# Shaping a nanobody against a nucleotidyltransferase domain

Our starting design is a nanobody that finds no convincing place to sit on its target, a polymerase beta nucleotidyltransferase domain-containing protein from Campylobacterota. Every structure and binding verdict here comes from computation, not experiment.

Target: MRLQRSEIDIIKSTLHEIIDDAKIFLFGSRTDDTKKGGDIDLFVQTRKSITLKDELKILSRMELRGIGRKIDLIIQTPQTPPQKLFETILKEGILL

Starting nanobody: QVQLVETGGGLVQTGGSLRLSCKASGRTDDSVIMGWFRQAPGKERDFVAKIGWSGSGTTYADSVKGRFTISRDNASNMVYLLMNNLKPEDTAVYYCAARTPYTRSDDSPAYYRYWGQGTQVTVSS

In silico complex, binder last:
């Protein structure tokens, strides 16, 4: 998984503006090879309640600030049902 | 804040039909995607169907294709799941859920932010 330093900075600052306690993990797949490019897969843990409008704001700000790649965003709050995917991400993802 | 409330669950015989309703209240009027999931005892929540604002992006789990129909009425903020030809394997708690359209389009419950309390559907043999 490859991100530029500037992309990491944009992701962290933008998320923390709205979700100040966010723990941000990079995870993900790509197409059928090992290459760079493709979507940015983000998993965010927070103890805060996040509205759908907040989520849209985060995504639009990241794009406006220079993230040119498509972002897939998963947000785990205390109200989020447990899922096995979250355990995998926490074990294998990269904390930003 | 979005609140989702499911109604219409109950007991039905194999081969029967049931229509579930989901009332969305609060500010959900934009381009949110609505979905139905179900959870049998001891299992994870499984995708059933989803529908976009205009009816676009309608998708069904393979196990329910041809039997279930999702629809929505944006004027009343209602989402429906018409379930025909029900089987005992359809027995589960059914949940209505909502997500943004900007994430990946796969059917994982991980992308859904709001959930209802669920309504029980029991299909007797």
């Amino acid at each position: 998984m490859r991100l530029q330093r500037s992309e990491i900075d944009i992701i962290k600052s933008t998320l923390h503006e709205i979700i100040d306690d966010a723990k941000i993990f990079l995870f993900g797949s790509r197409t059928d090879d090992t290459k760079k490019g493709g979507d940015i897969d983000l998993f965010v843990q927070t103890r805060k309640s996040i509205t759908l409008k907040d989520e849209l704001k985060i995504l639009s700000r990241m794009e406006l600030r220079g993230i040119g790649r498509k972002i897939d965003l998963i947000i785990q709050t205390p109200q989020t049902p447990p899922q096995k995917l979250f355990e995998t991400i926490l074990k294998e993802g990269i904390l930003l | 804040q979005v609140q989702l409330v499911e109604t219409g669950g109950g007991l039905v015989q194999t081969g029967g039909s049931l229509r579930l309703s989901c009332k969305a209240s609060g500010r959900t009027d934009d381009s949110v995607i609505m979905g139905w999931f179900r959870q049998a005892p001891g299992k994870e929540r499984d995708f059933v169907a989803k529908i976009g604002w205009s009816g676009s992006g309608t998708t069904y789990a393979d196990s329910v294709k041809g039997r279930f129909t999702i629809s929505r009425d944006n004027a009343s903020n209602m989402v429906y799941l018409l379930m025909n030809n029900l089987k005992p394997e359809d027995t589960a708690v059914y949940y209505c859920a909502a997500r943004t359209p900007y994430t990946r389009s796969d059917d994982s419950p991980a992308y859904y932010r709001y959930w209802g309390q669920g309504t029980q559907v029991t299909v007797s043999s």

Numbering runs sequentially along each chain, following no antibody scheme. Each round mutates the reference, the best binder so far. Target residues are marked as such, and all others are the binder's.

## Round 1

Problem: What do T100→S and Y114→W, both in the CDR3 loop, do?

Solution: The design is predicted to bind better and becomes the reference. A pose emerges in which S100 hydrogen-bonds to target E55 and W114 rests on target L52, along one helix. Either mutation could be responsible.

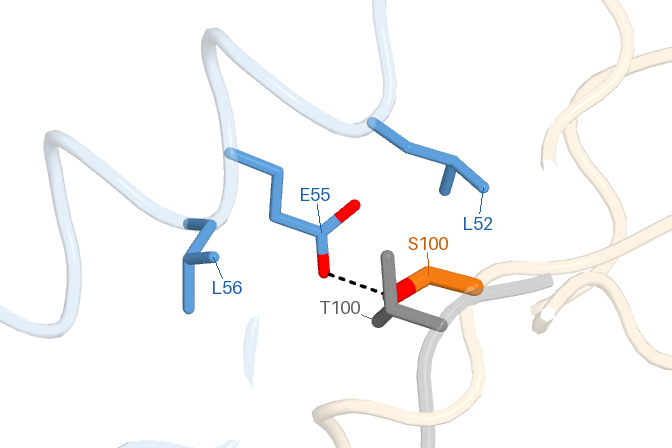
T100→S, with the old side chain gray, the new one orange, and target L52, E55 and L56 blue. Dashes in these pictures mark polar contacts in a single prediction; the text goes by what most predictions agree on, which may be fewer bonds.

## Round 2

Problem: How do S100→Y and T103→S fare in CDR3?

Solution: Predicted binding is far worse, with no reliable pose. Tyrosine may be too bulky where serine bonds to target E55, while T103, which touches target L73, loses a methyl group.

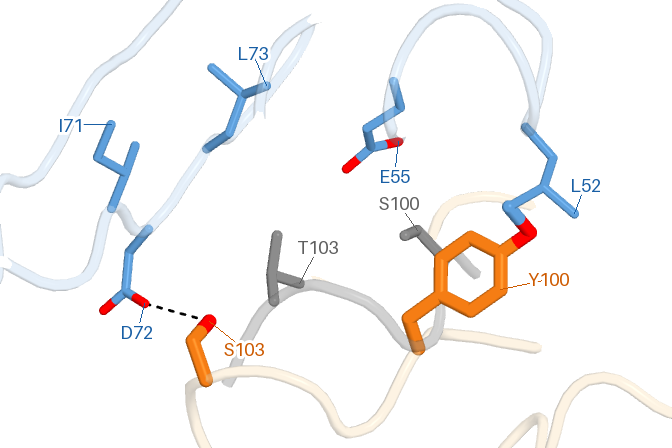
S100→Y and T103→S near target E55 and L73.

## Round 3

Problem: What about Y102→P and T103→V in the same loop?

Solution: This pair is predicted to bind far worse, and its placement becomes uncertain. Proline removes the ring covering target L52 and L56 and constrains the backbone, while valine removes threonine's hydroxyl. Either could unsettle the loop.

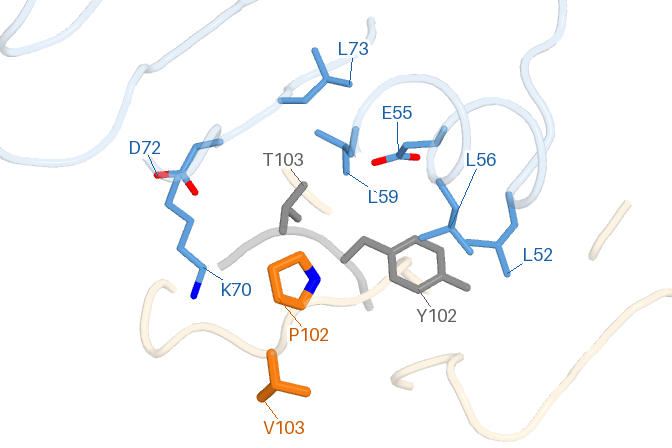
Y102→P and T103→V beside target L52, L56 and L73.

## Round 4

Problem: What follows from two new CDR3 aromatics, A110→W and R113→Y?

Solution: The model predicts far worse binding and no dependable pose. Tyrosine cannot replace R113's salt bridge to target E55, and tryptophan may crowd alanine's spot against target I74 and F86.

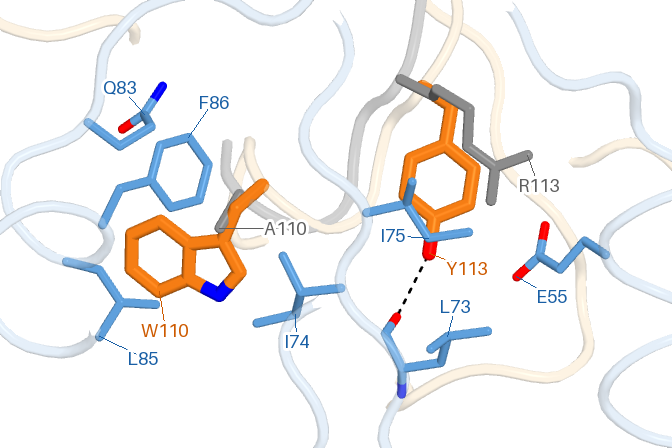
A110→W and R113→Y with target E55, I74 and F86.

## Round 5

Problem: Suppose two CDR3 tyrosines become amides, Y102→Q and Y111→N?

Solution: The variant is predicted to bind far worse and has no clear seat. The rings lie against target L52 and L56, and target D72 and I74, respectively. Polar amides probably cover these mostly greasy surfaces poorly.

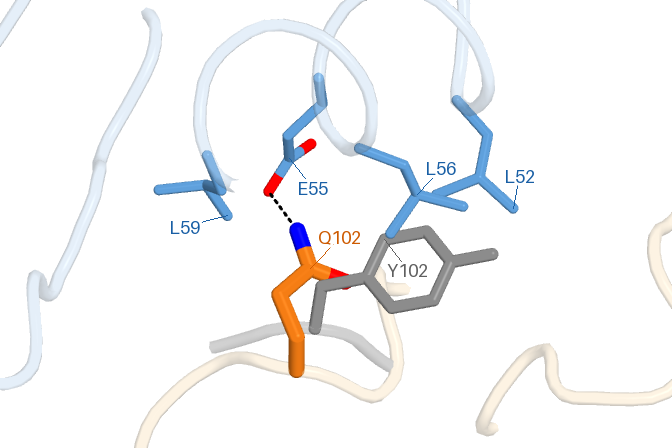
Y102→Q facing target L52, E55, L56 and L59.

## Round 6

Problem: What happens with V32→A in CDR1 and the reversal W114→Y?

Solution: It is predicted to bind worse. Position 32 only grazes target L52 either way. Y114 still touches that leucine and adds a hydrogen bond to the target I50 backbone, but S100's bond to target E55 and E44's salt bridge to target K84 disappear.

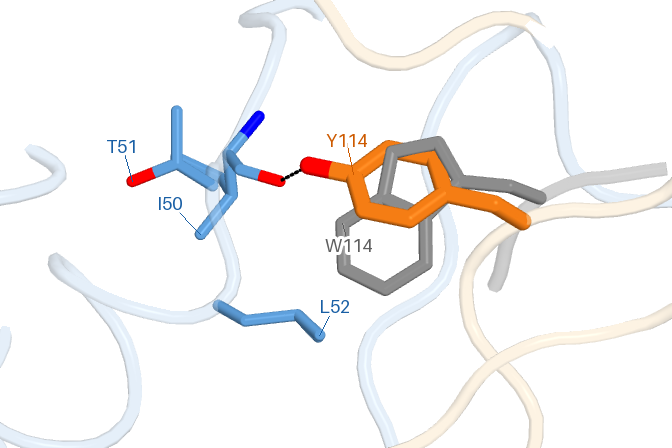
W114→Y near target I50, T51 and L52.

## Round 7

Problem: And if W114→Y comes with S105→N in CDR3?

Solution: Again, predicted binding is worse. Position 105 makes no lasting contact before or after. The same S100 and E44 bonds vanish, although R104 gains a salt bridge to target D41. The shared reversal is the likely cause, but neither round isolates it.

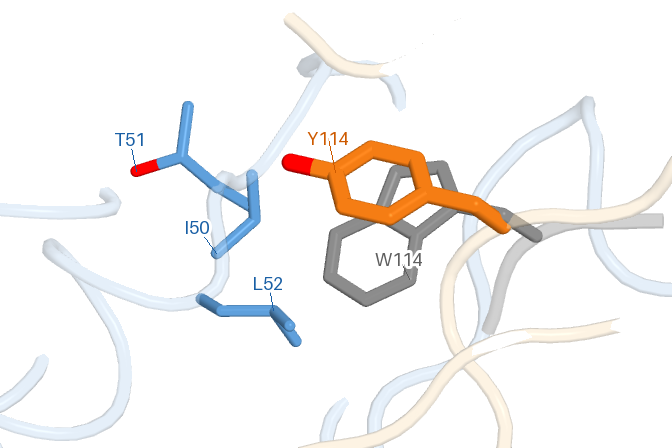
W114→Y alongside target I50, T51 and L52.

## Round 8

Problem: How does CDR3 respond to Y102→F with R113→S?

Solution: The design is predicted to bind far worse, without a trustworthy pose. Phenylalanine keeps the ring, whereas serine lacks the charge and reach with which R113 engages target E55 and the target I50 backbone.

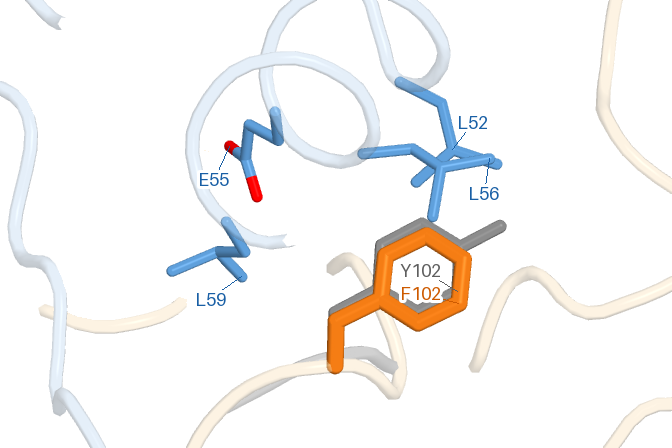
Y102→F beside target L52, E55, L56 and L59.

## Round 9

Problem: What does Y111→F do alone?

Solution: Predicted binding is about the same, so the reference stays. The hydrogen bond to target D72 goes, the ring still meets target I74, and R104 gains a salt bridge to target D41. The hydroxyl appears dispensable.

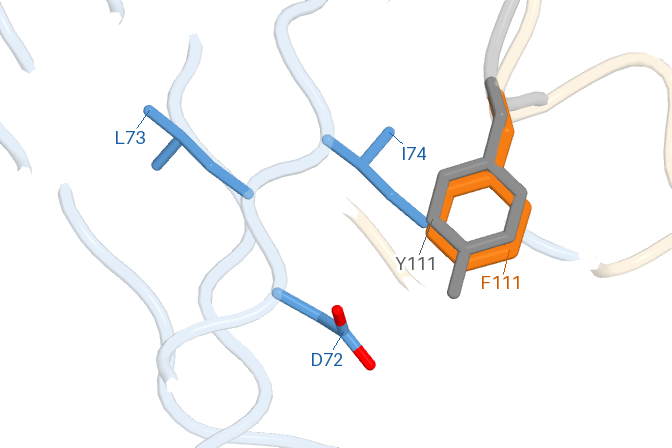
Y111→F with target D72, L73 and I74.

## Round 10

Problem: What if R104→L removes a charge from CDR3?

Solution: The variant is predicted to bind about as well and is not kept. Arginine's salt bridge and backbone hydrogen bond to target D72 go, as does Y111's bond there. Leucine's backbone bonds to target K70 instead, which may compensate.

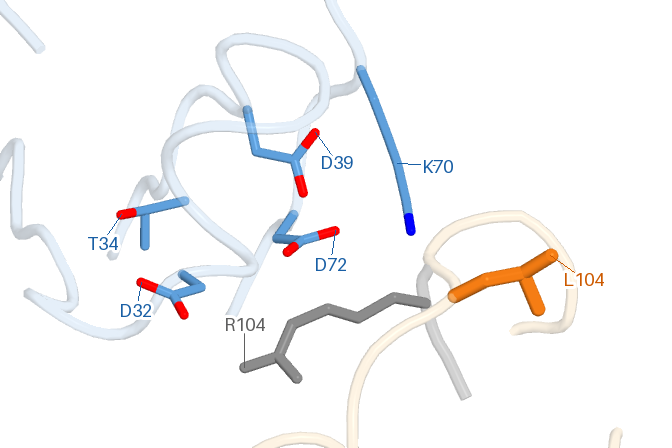
R104→L near target D39, K70 and D72.

## Round 11

Problem: How does Y102→F behave by itself?

Solution: Predicted binding hardly changes, and tyrosine stays. Phenylalanine still covers target L52 and L56 and also meets target E55 and L59. By inference, R113→S is the main culprit in round 8.

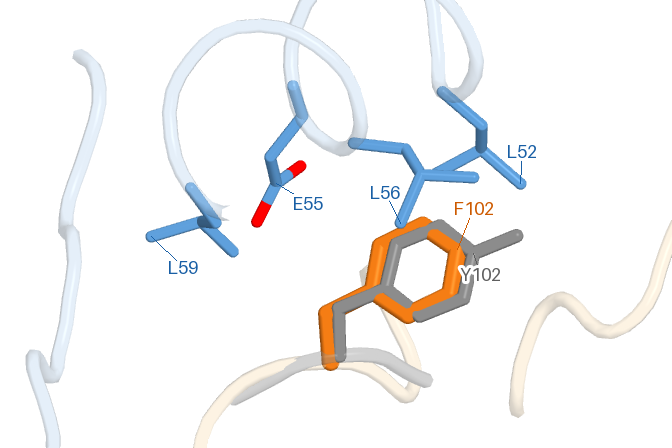
Y102→F facing target L52, E55, L56 and L59.

## Round 12

Problem: What comes of enlarging a CDR3 side chain with A110→L?

Solution: This design is predicted to bind better and becomes the reference. Leucine keeps alanine's contacts with target I74 and F86 and its backbone bond to target Q83, while also reaching target F27, L85 and I89. It apparently fills a hydrophobic pocket that alanine leaves partly empty.

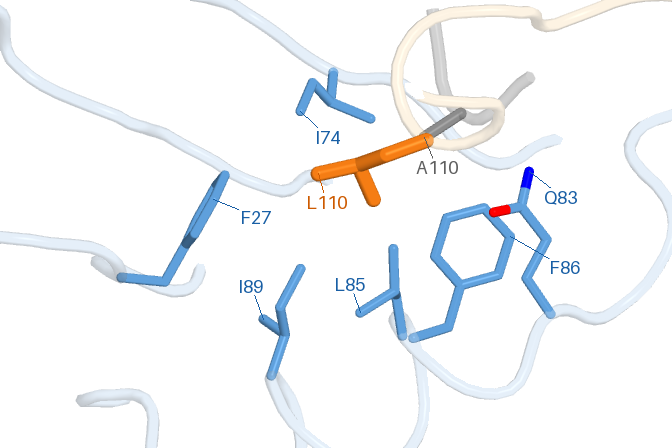
A110→L among target F27, I74, L85, F86 and I89.

## Round 13

Problem: Where do S108→Q and R113→K take CDR3?

Solution: Binding is predicted to be far worse, with no settled pose. S108 merely brushes target L85, while R113 engages target I50, E55, I75 and T80. Lysine keeps the charge but may miss arginine's branched hydrogen bonding, though glutamine could also contribute.

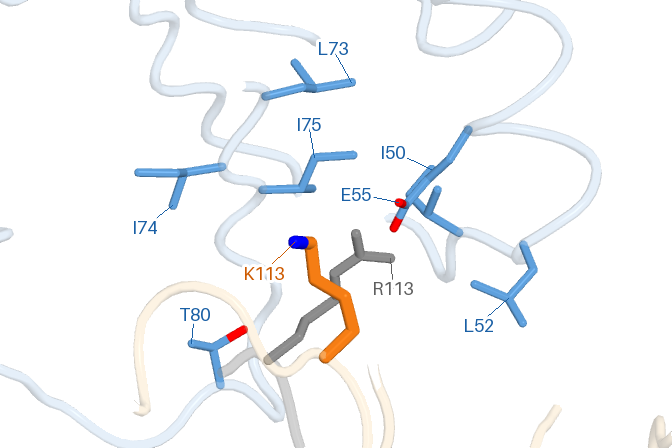
R113→K amid target I50, E55, I75 and T80.

## Round 14

Problem: What if S100→P accompanies Y102→F?

Solution: The pair is predicted to bind far worse and cannot be placed reliably. Since Y102→F alone is neutral in round 11, suspicion falls on proline, which stiffens the backbone and offers target E55 no hydroxyl.

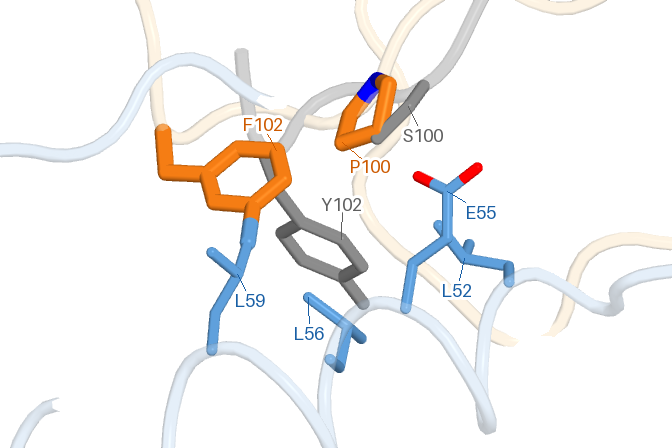
S100→P and Y102→F near target L52, E55 and L56.

## Round 15

Problem: How do D29→F in CDR1 and Y111→N in CDR3 fare?

Solution: They are predicted to make binding far worse. Position 29 loses its hold on target L52, and N111 only skims target I74. L110 also loses contact with target F27 and its bond to target Q83, suggesting that the disturbance spreads.

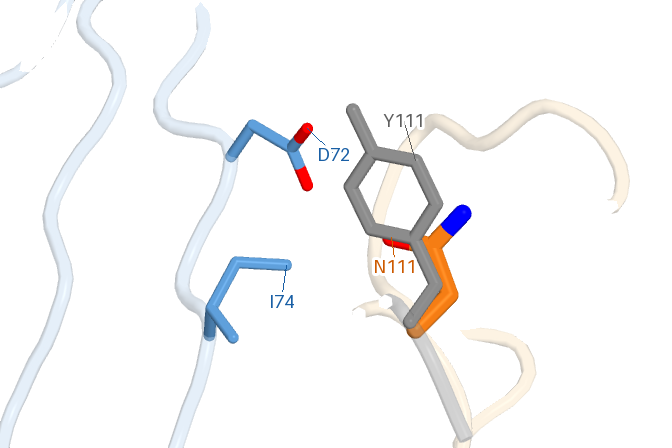
Y111→N beside target D72 and I74.

## Round 16

Problem: What does shifting a CDR3 charge, through S105→D and D106→S, do?

Solution: The result is predicted to bind better and becomes the reference. Neither position steadily touches the target, before or after. T103 gains contact with target L73, perhaps through a change in loop shape, but the contacts leave the improvement largely unexplained.

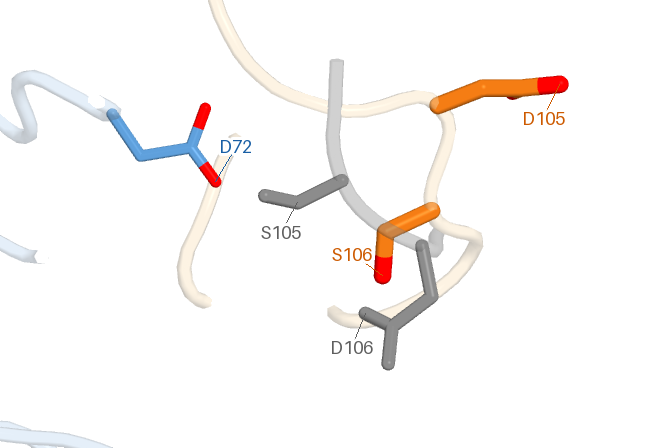
S105→D and D106→S with target D72.

## Round 17

Problem: What about V32→I in CDR1 with Y102→S in CDR3?

Solution: Far worse binding is predicted. I32 loses valine's contact with target L52. S102 makes a backbone bond to target K70 but abandons target L52, E55, L56 and L59, probably being too small to span them.

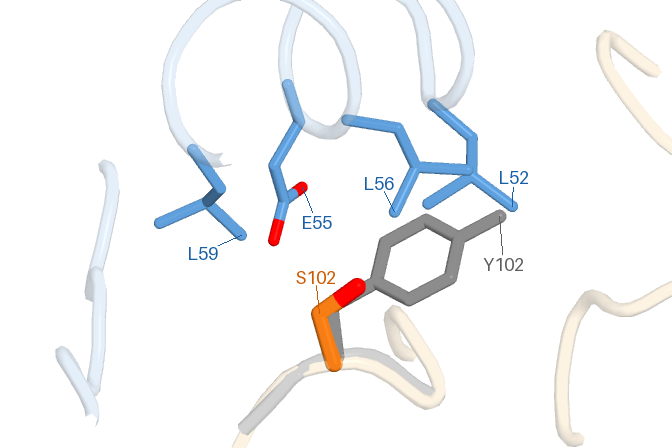
Y102→S with target L52, E55, L56 and L59.

## Round 18

Problem: How does the reference take D29→N and Y111→M?

Solution: The variant is predicted to bind worse. N29 still touches target L52 but loses the hydrogen bond to its backbone, and methionine still meets target I74. T103's contact with target D72 and R104's salt bridge to target D39 also go. Either mutation could be at fault.

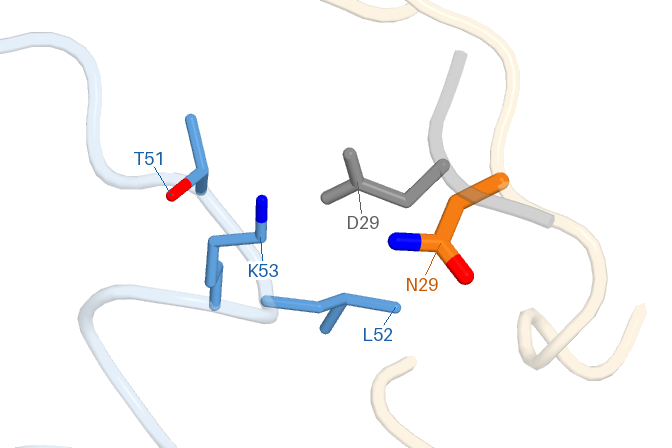
D29→N near target T51, L52 and K53.

## Round 19

Problem: What do Y102→W and P109→A do in CDR3?

Solution: Predicted binding is worse, which the contacts do not explain. Tryptophan meets the same four target residues as tyrosine, and alanine keeps the backbone bond to target Q83. Extra bulk or lost rigidity might matter.

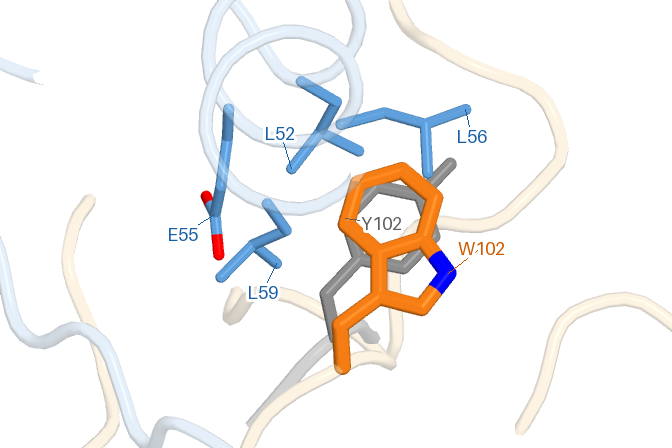
Y102→W beside target L52, E55, L56 and L59.

## What the target asks for

The best design comes from round 16 and is predicted to bind far better than the start, in a confidently modelled pose. It carries T100→S, S105→D, D106→S, A110→L and Y114→W.

Final nanobody: QVQLVETGGGLVQTGGSLRLSCKASGRTDDSVIMGWFRQAPGKERDFVAKIGWSGSGTTYADSVKGRFTISRDNASNMVYLLMNNLKPEDTAVYYCAARSPYTRDSDSPLYYRWWGQGTQVTVSS

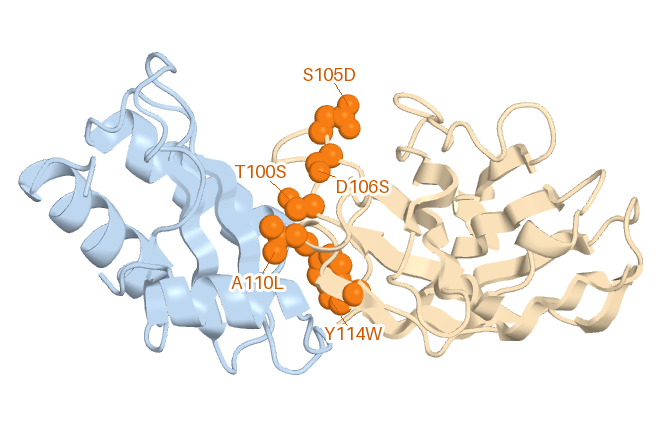
The final complex, with the target pale blue, the binder pale orange, and side chains that differ from the start as orange spheres.

The predictions favor a CDR3 that covers two hydrophobic patches. Tyrosine or phenylalanine at 102 suits the helix bearing target L52, L56 and L59. Leucine at 110 suits the pocket around target F27, I74, L85, F86 and I89, and is the only gain traced to a single mutation. Beside it, a ring at 111 appears preferable against target I74.

Among polar contacts, the predictions favor serine at 100 and arginine at 113, both directed at target E55. D29 and V32 add support at target L52. Tryptophan at 114 and the D105/S106 pair also appear worth keeping, although none shows a steady contact in the final model. Position 104 tolerates leucine despite arginine's salt bridging.

The changes to avoid, all inferred from paired mutations, are losing the rings at 102 or 111, replacing R113 even with lysine, and putting tyrosine or proline at 100.